Mutating a minibinder against a Phyllosticta PRELI-like protein

The target, a Phyllosticta protein with a PRELI-like domain (possibly shown as that domain alone): MKIFSTSHDFNYSWEEVSIANWRKYSPWNKKTPHVIAVDTLARHVDPETGILRTERLITCHQSAPKWLSSFLGGTEVSHVYETSYVDPRTKTVTMCSTNMTWADLLSVRETVVYKPCAAARNSKTTFEQTAQIVAMCGGWQKVKNSIEQFTVERFSQNAAKGREGFEMVLEMSRRVFAQERERLAQQVEAKL

The starting binder, 63 residues long: SSKRERKKLKKLYRLLKALLENNVGMVFFFGGGGFFFFPFSSSKDRKELKELLELLEEELEEE

Predicted complex (target, then binder):
Amino acid sequence: MKIFSTSHDFNYSWEEVSIANWRKYSPWNKKTPHVIAVDTLARHVDPETGILRTERLITCHQSAPKWLSSFLGGTEVSHVYETSYVDPRTKTVTMCSTNMTWADLLSVRETVVYKPCAAARNSKTTFEQTAQIVAMCGGWQKVKNSIEQFTVERFSQNAAKGREGFEMVLEMSRRVFAQERERLAQQVEAKL
Amino acid sequence: SSKRERKKLKKLYRLLKALLENNVGMVFFFGGGGFFFFPFSSSKDRKELKELLELLEEELEEE
């Protein structure tokens, strides 16, 4: 098993982050051109805690030709399963994702936490990301380690692109909400 | 190791070899805090993949 871990502060409130997070896979994110579908499988609010649990399936188009995917027993798409928890009491968003496609060969489990930045609780959000990478070839420790190391290095190289993509979504979300507040303010003034 | 584990190694070898030979990247979006794209197209990535394939070939031939 190899582990990737990083931390980053977004210059957006937790409220802005939690709202924008629902558009993470939208066209506002220019770093996700391969995501072709996001399906909500379940959503439930716990009445005692107020915690919102959501299950989603993220579908990506594979760049490989159809004949190659079929030959390898694969599909033209890949699937990632995501479970998320929004806890309003602690102002915490937790997201857990795992690949469903090729999980019998290589398993990647990602956990992301968004919480208010202690130093600037109303204006910054701390992002914490971990990923566990497991090659499913347990009898061959040297091979297993090499596959996991190759994968974790590629995951690490792309992590910054993922943050850039979400930054685009945050910027767009802030702009849209600012325009809506301005429209509503003008509407109220017109009635006075 | 078990016959099942060796079958998994062969599947993984075939997958990685096909990616290298066809010059294609693997795309997985790990969506909890962002997305991650696995490009295997750089010179460095292709060299490292070749080294990994050689290791897999050696392990598969030993049994």
């Amino acid at each position: 098993m190899k582990i990737f871990s990083t931390s980053h502060d977004f210059n957006y409130s937790w409220e802005e982050v939690s709202i924008a997070n629902w558009r993470k896979y939208s066209p506002w994110n220019k770093k996700t051109p391969h995501v072709i579908a996001v399906d909500t499988l379940a959503r439930h609010v716990d009445p005692e805690t107020g915690i919102l649990r959501t299950e989603r399936l993220i579908t990506c188009h594979q760049s490989a030709p159809k004949w190659l995917s079929s030959f390898l027993g694969g599909t033209e798409v890949s699937h990632v399963y995501e479970t998320s928890y929004v806890d309003p009491r602690t102002k915490t968003v937790t997201m857990c994702s795992t690949n469903m496609t090729w999980a019998d060969l290589l398993s990647v489990r990602e956990t992301v936490v968004y919480k208010p930045c202690a130093a600037a609780r109303n204006s910054k959000t701390t992002f914490e990301q971990t990923a566990q990478i497991v090659a499913m070839c347990g009898g061959w420790q040297k091979v297993k380690n090499s596959i996991e190391q190759f994968t974790v290095e590629r995951f690490s190289q792309n992590a910054a692109k993922g943050r850039e993509g979400f930054e685009m979504v945050l910027e767009m979300s802030r702009r849209v909400f600012a325009q809506e507040r301005e429209r509503l303010a003008q509407q109220v003034e017109a009635k006075l | 190791s078990s016959k099942r584990e060796r079958k998994k190694l062969k599947k993984l070898y075939r997958l990685l070899k096909a990616l290298l030979e066809n010059n294609v990247g693997m795309v997985f979006f790990f969506g909890g805090g962002g997305f991650f794209f696995f490009p295997f197209s750089s010179s460095k990535d292709r060299k490292e993949l070749k080294e990994l394939l050689e290791l897999l070939e050696e392990e598969l031939e030993e049994e």

The site combined target strands (V80, V108), a helical stretch (V143, I147, F150, R154, F155) and several loops (H34, W67, W102, L105, W140). The binder met it with two helices joined by a long loop rich in glycine and phenylalanine. All structures and binding effects described here were computed, and none was measured. Each variant was made from the best design so far, called the reference, and compared with it. Mutations always refer to the binder.

The first variant combined K11R, L52I and L56I, and predicted affinity rose. R11 kept the lysine's salt bridge to target D104, and I56 stayed against target V143. I52 added target F150 to the leucine's contacts with S146 and I147, so the branched side chain may have fitted this helix face better, though the whole pose also shifted. This became the reference.

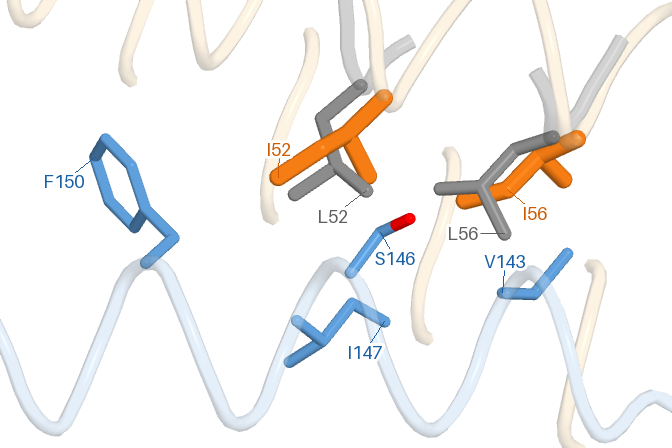
L52I and L56I beside target V143, S146, I147 and F150, with old side chains gray, new ones orange and target residues blue. Throughout, dashed lines are the polar contacts of just the one model drawn; the text counts only contacts that most of the models share.

With E5I, D45N and E59N, the modelled interaction got weaker. I5 only grazed target W140, against which the glutamate had rested, while N59 kept its own contact with that ring. N45 traded a salt bridge to target R154 for a neutral hydrogen bond. The pose moved too, leaving the cause uncertain, and the reference stood.

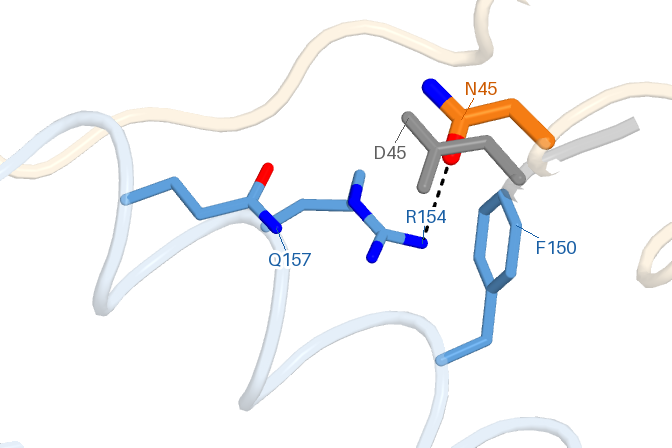
D45N near target F150, R154 and Q157.

S1H and F35P together raised predicted affinity. The serine had simply leaned on target W140, whereas histidine also hydrogen-bonded to it and to the backbone of G139. In the binder's loop, F35 had hardly reached target V80, but P35 settled against V108. Either the new polar bonds or a stiffer loop could have helped, and both mutations were kept.

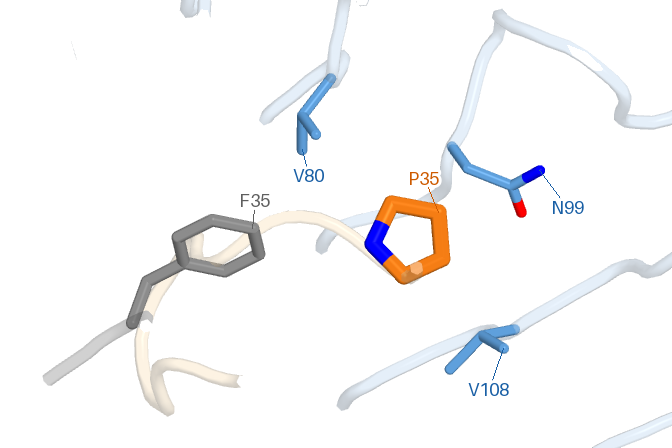
F35P with target V80, N99 and V108, the old binder overlaid on the new pose.

Next came P39Q and D45V, which left predicted affinity about level. Position 39 went from a glancing contact to nothing steady. V45 gave up the salt bridge but lay against target F150 and R154, suggesting that nonpolar contact could stand in for charge here. Neither mutation was adopted.

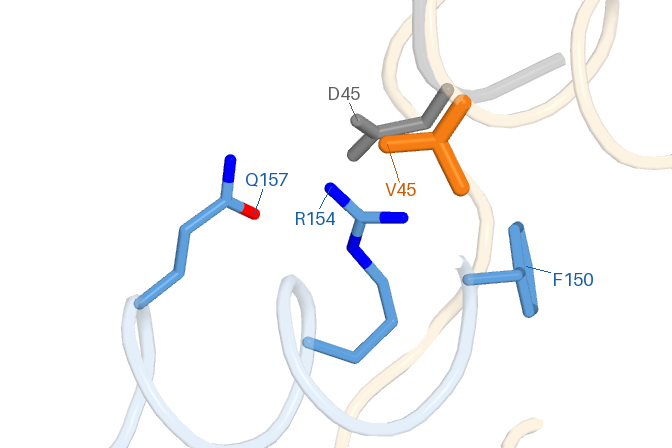
D45V beside target F150, R154 and Q157.

F30L with E59W made the modelled interaction much weaker. Position 30 touched the target only lightly with either side chain, and W59 met target W140 as the glutamate had. Elsewhere, binder H1 lost its hydrogen bond to W140 and binder R6 lost contact with it. The bulky tryptophan may have disturbed that cluster, but the smaller residue at 30 could also have been responsible. The variant was dropped.

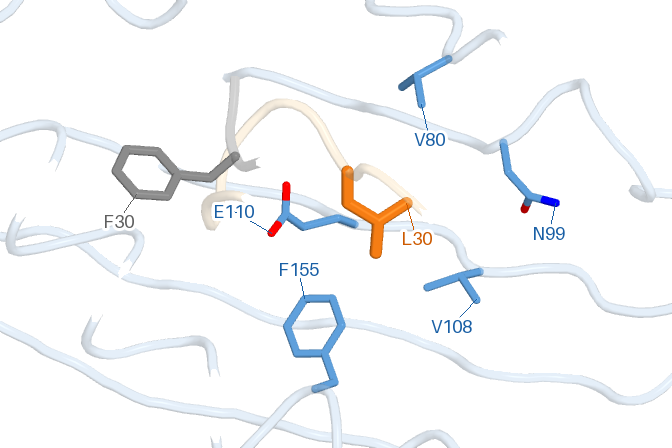
F30L among target V80, N99, V108, E110 and F155, with the old binder superposed on the new pose.

Predicted affinity fell with R11T, D45P and I56V, so the reference was unchanged. Threonine, short and neutral, lost the arginine's salt bridge to target D104 and its contact with L105. P45 still touched target R154 without a salt bridge, and V56 stayed on V143. Since an earlier variant had tolerated losing the charge at 45, position 11 was a plausible culprit.

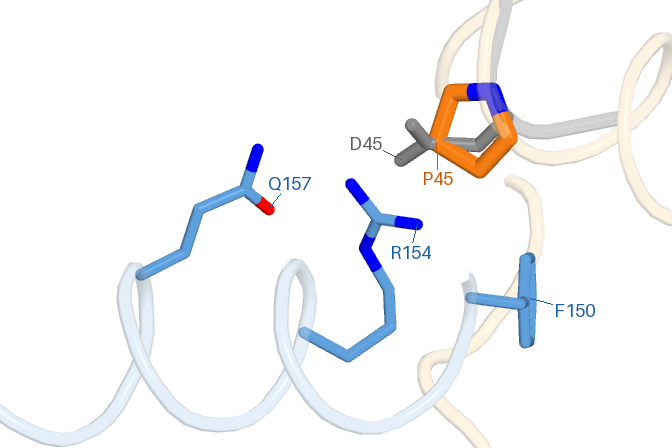
D45P next to target F150, R154 and Q157.

A variant carrying L12I, G32P and F36L strengthened the modelled interaction. G32 had offered backbone hydrogen bonds to target Y25 and E110. Proline instead nestled among target Y114, F127, G162, R163 and F166, a largely aromatic pocket that suits a nonpolar ring. I12 kept target L105 and exchanged I147 for C137, while L36 reached K161 where the phenylalanine had only brushed S78. The proline's contacts changed most, though its effect was not isolated. All three went forward.

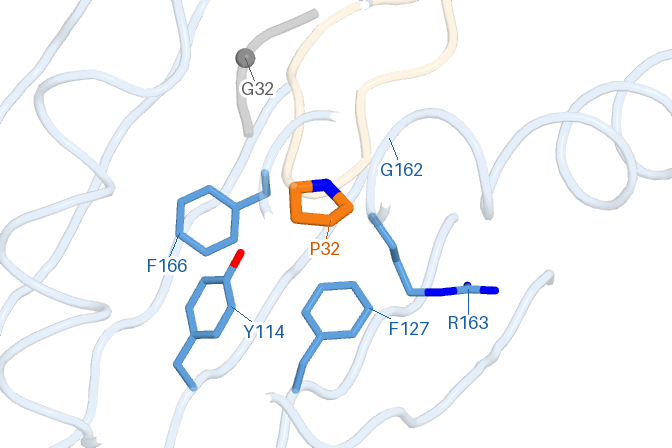
G32P with target Y114, F127, G162, R163 and F166, the old binder laid over the new pose.

F29L and F37M made no appreciable difference to predicted affinity. L29 kept target F155 and added R154 and N158. M37 stayed against target H34 and reached Q62, but lost the backbone hydrogen bond to H34. Gains and losses may have cancelled, and the reference kept both phenylalanines.

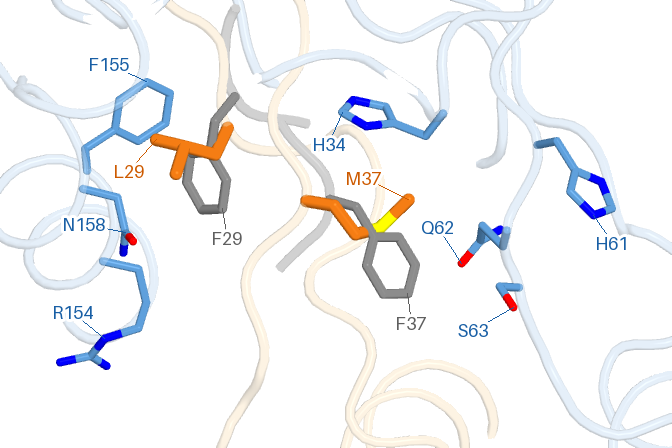
F29L and F37M with target H34, Q62, R154, F155 and N158.

When A18Y was paired with G33S, predicted affinity rose. The alanine had touched target L68, whereas tyrosine lay along S63, A64 and P65 and hydrogen-bonded to S63, matching a loop that offers both polar and nonpolar surface. S33 hydrogen-bonded to the backbone of target G162, as the glycine had, and now also sat against that residue. Binder R11 and R14 gained contact with target W67. This was the new reference.

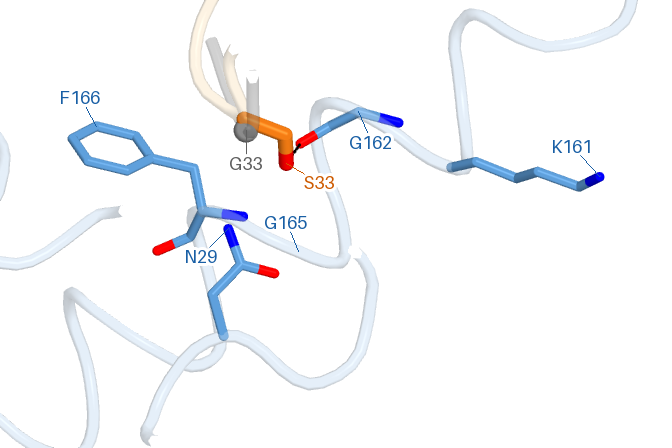
G33S near target N29, K161, G162, G165 and F166.

The modelled interaction weakened with R14I and M26Q, and neither was retained. I14 met target F71 in place of W67, and binder Y18 lost its hydrogen bond to target S63. M26 had rested on target W102, but glutamine found no stable partner, perhaps because an amide is a poor substitute for methionine's greasy chain beside an aromatic ring.

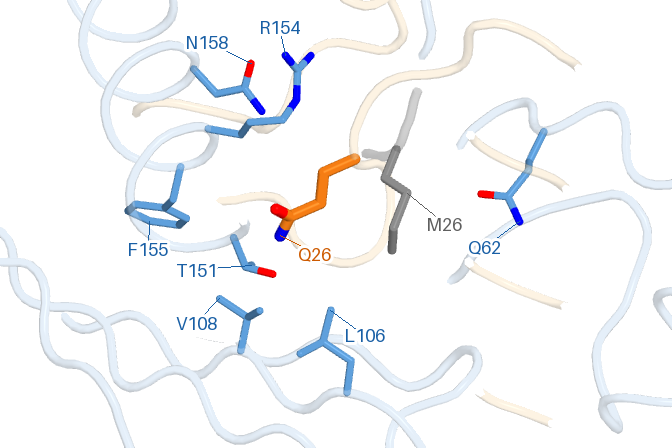
M26Q with target Q62, L106, V108, T151 and F155.

L55E and I56Y caused a steep fall in predicted affinity. Both original residues had covered target V143, with L55 also touching K142. The variant could not be placed reliably on the target, so its contacts offered no explanation. A charge and a large ring may simply have been unsuited to this small hydrophobic patch. The reference stayed.

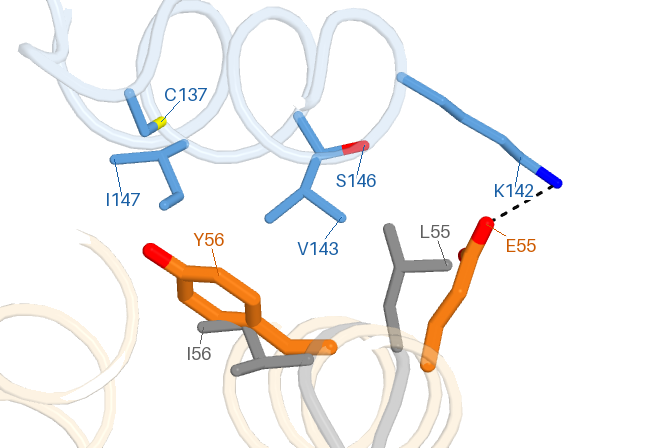
L55E and I56Y with target C137, K142, V143, S146 and I147.

For F28Q plus E48L, the modelled interaction was far weaker. F28 had lain among target L106, V108, T151 and F155, and glutamine held only F155. L48 remained on target F150 and escaped the like charge of E153, but forfeited a salt bridge to R154. Hydrophobic burial and charge pairing were lost together, and either may have mattered. The pair was discarded.

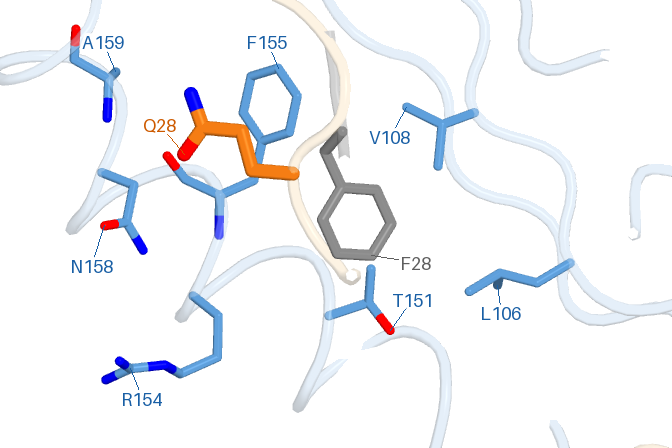
F28Q among target L106, V108, T151 and F155.

After G34M and P39W, predicted affinity dropped sharply, and the reference again remained. Neither original residue had done more than skim the target. M34 merely brushed target E110 and G162, and W39 held no lasting contact. The pose shifted, and binder R11, L15 and V27 lost target W67, L68 and H34, respectively. Glycine and proline may have been shaping the loop in ways that bulky replacements could not.

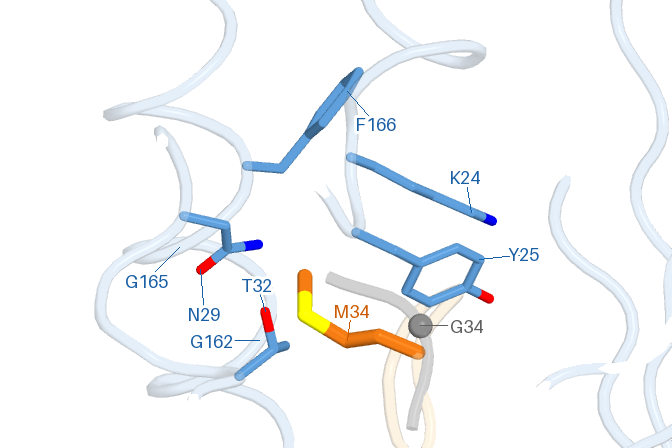
G34M near target K24, Y25, N29, T32 and G162.

K8F with F30H lowered predicted affinity. F8 made only faint contact with target L105 and M136, where lysine had rested on M136. F30 had by now settled among target F4, Q129, F155, N158, A159 and G162, and histidine retained just F155 and A159. The smaller, more polar ring probably filled this space less well. Neither mutation was carried on.

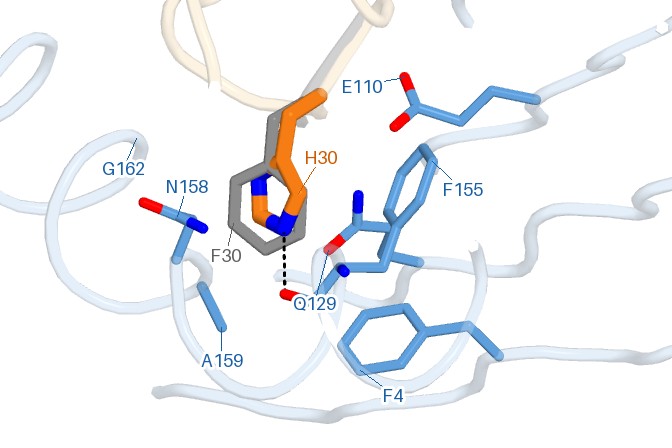
F30H with target F4, Q129, F155, N158, A159 and G162.

Combining L15N, S33L and I52N left the modelled interaction much weaker. N15 kept target W102 but lost L68, and N52 hydrogen-bonded to target S146 and the I147 backbone but lost F150. L33 spread onto target K31, T32, G165 and F166 while giving up the hydrogen bond to G162. The added contacts apparently did not make up for these losses, and the variant was set aside.

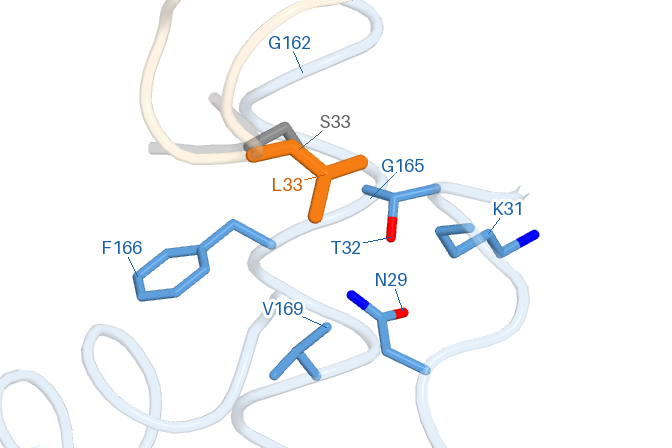
S33L beside target K31, T32, G162, G165 and F166.

With F37Y and F38V, the modelled interaction got stronger. Y37 still lay against target H34 and added backbone hydrogen bonds to H34 and K161. The smaller V38 kept target R154 and N158 but let go of F155. Binder F28 moved from target L106 and V108 toward S78, so a resettling of the loop may explain more than either side chain alone. Both mutations entered the reference.

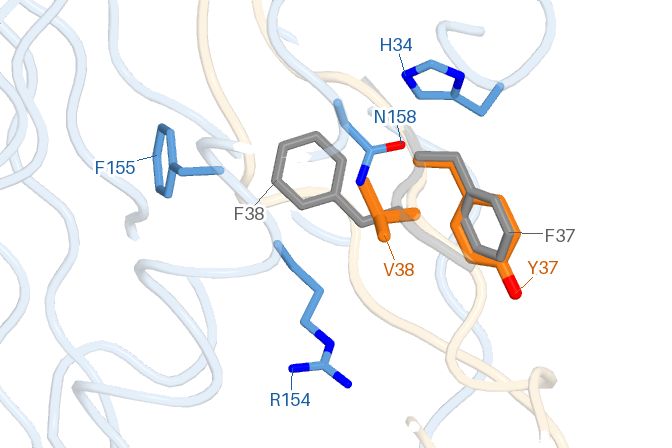
F37Y and F38V with target H34, R154, F155 and N158.

R6I, K8W and L55Y brought predicted affinity down. Where lysine had touched target M136, W8 spread across L105, A135, M136, C137, V143 and I147. However, I6 loosened the arginine's contact with target W140, Y55 kept K142 but lost V143, and binder H1 lost its hydrogen bond to W140. Any benefit from the tryptophan seems to have been outweighed, and the reference held.

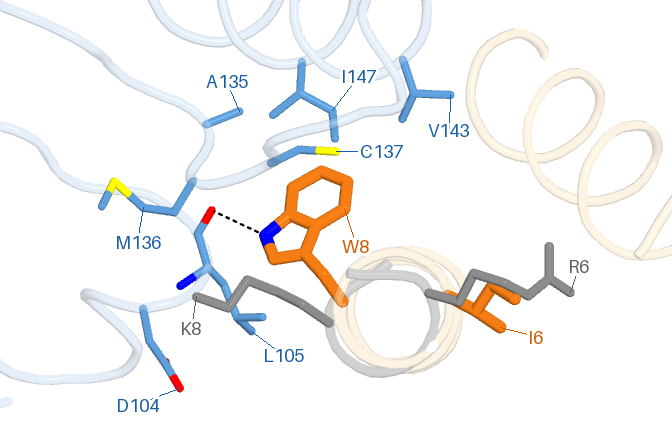
R6I and K8W with target L105, A135, M136, C137, V143 and I147.

Y18K, D45Q and E48S produced a large fall in predicted affinity and were not kept. Lysine preserved none of the tyrosine's contacts with target S63, A64 and P65. Q45 hydrogen-bonded to target R154 and Q157, and S48 stayed on F150, but both salt bridges to R154 were gone. Losing the ring, the paired charges, or both could account for the result.

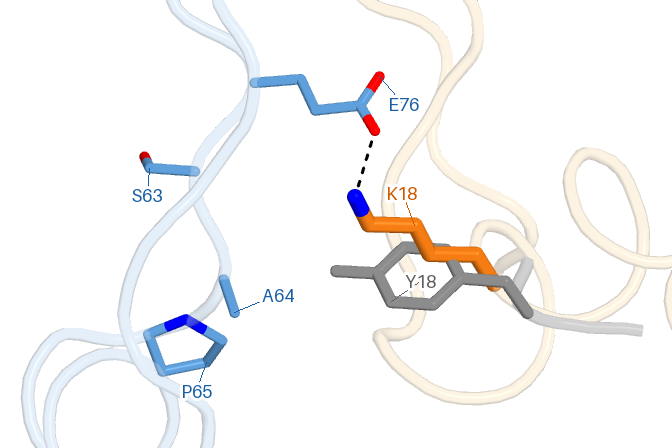
Y18K beside target S63, A64, P65 and E76.

The best design overall was therefore the reference that took in F37Y and F38V, along with the earlier S1H, K11R, L12I, A18Y, G32P, G33S, F35P, F36L, L52I and L56I. Its modelled interaction was far stronger than that of the start, and its interface was predicted with confidence.

Its sequence: HSKRERKKLKRIYRLLKYLLENNVGMVFFFGPSGPLYVPFSSSKDRKELKEILELIEEELEEE

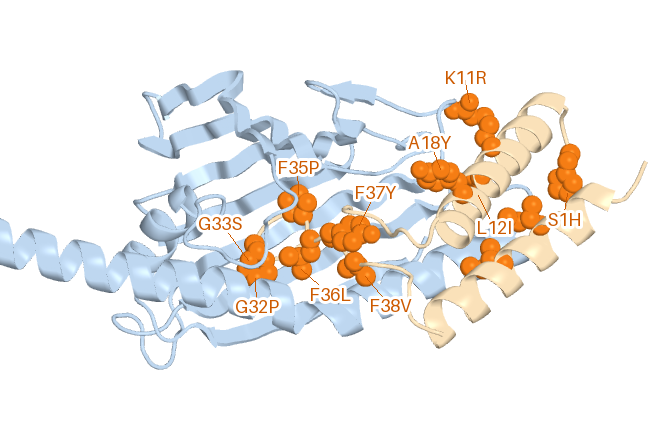
The final complex, with the target pale blue, the binder pale orange and side chains that differ from the start as orange spheres.

Because mutations always came in groups, the lessons for single positions remained inferences. In the binder's loop, the predictions favored phenylalanines at 28 and 30 against the target's strands and methionine at 26 by W102. They also favored proline at 32 in the pocket formed by target F127 and F166, proline at 35, a small hydrogen-bonding residue at 33, and tyrosine at 37 on target H34 with valine beside it at 38.

On the first helix and its tip, the predictions favored histidine at 1 for target G139 and W140, a long cation at 11 for D104, leucine at 15 for L68 and W102, and tyrosine at 18 along S63 to P65. On the second, they favored aliphatic residues at 52, 55 and 56 over target V143, I147 and F150, with acidic residues near R154, although the charge at 45 looked replaceable. They disfavored polar or charged substitutes at the hydrophobic positions, large rings at 55, 56 and 59, and added bulk at 33, 34 and 39.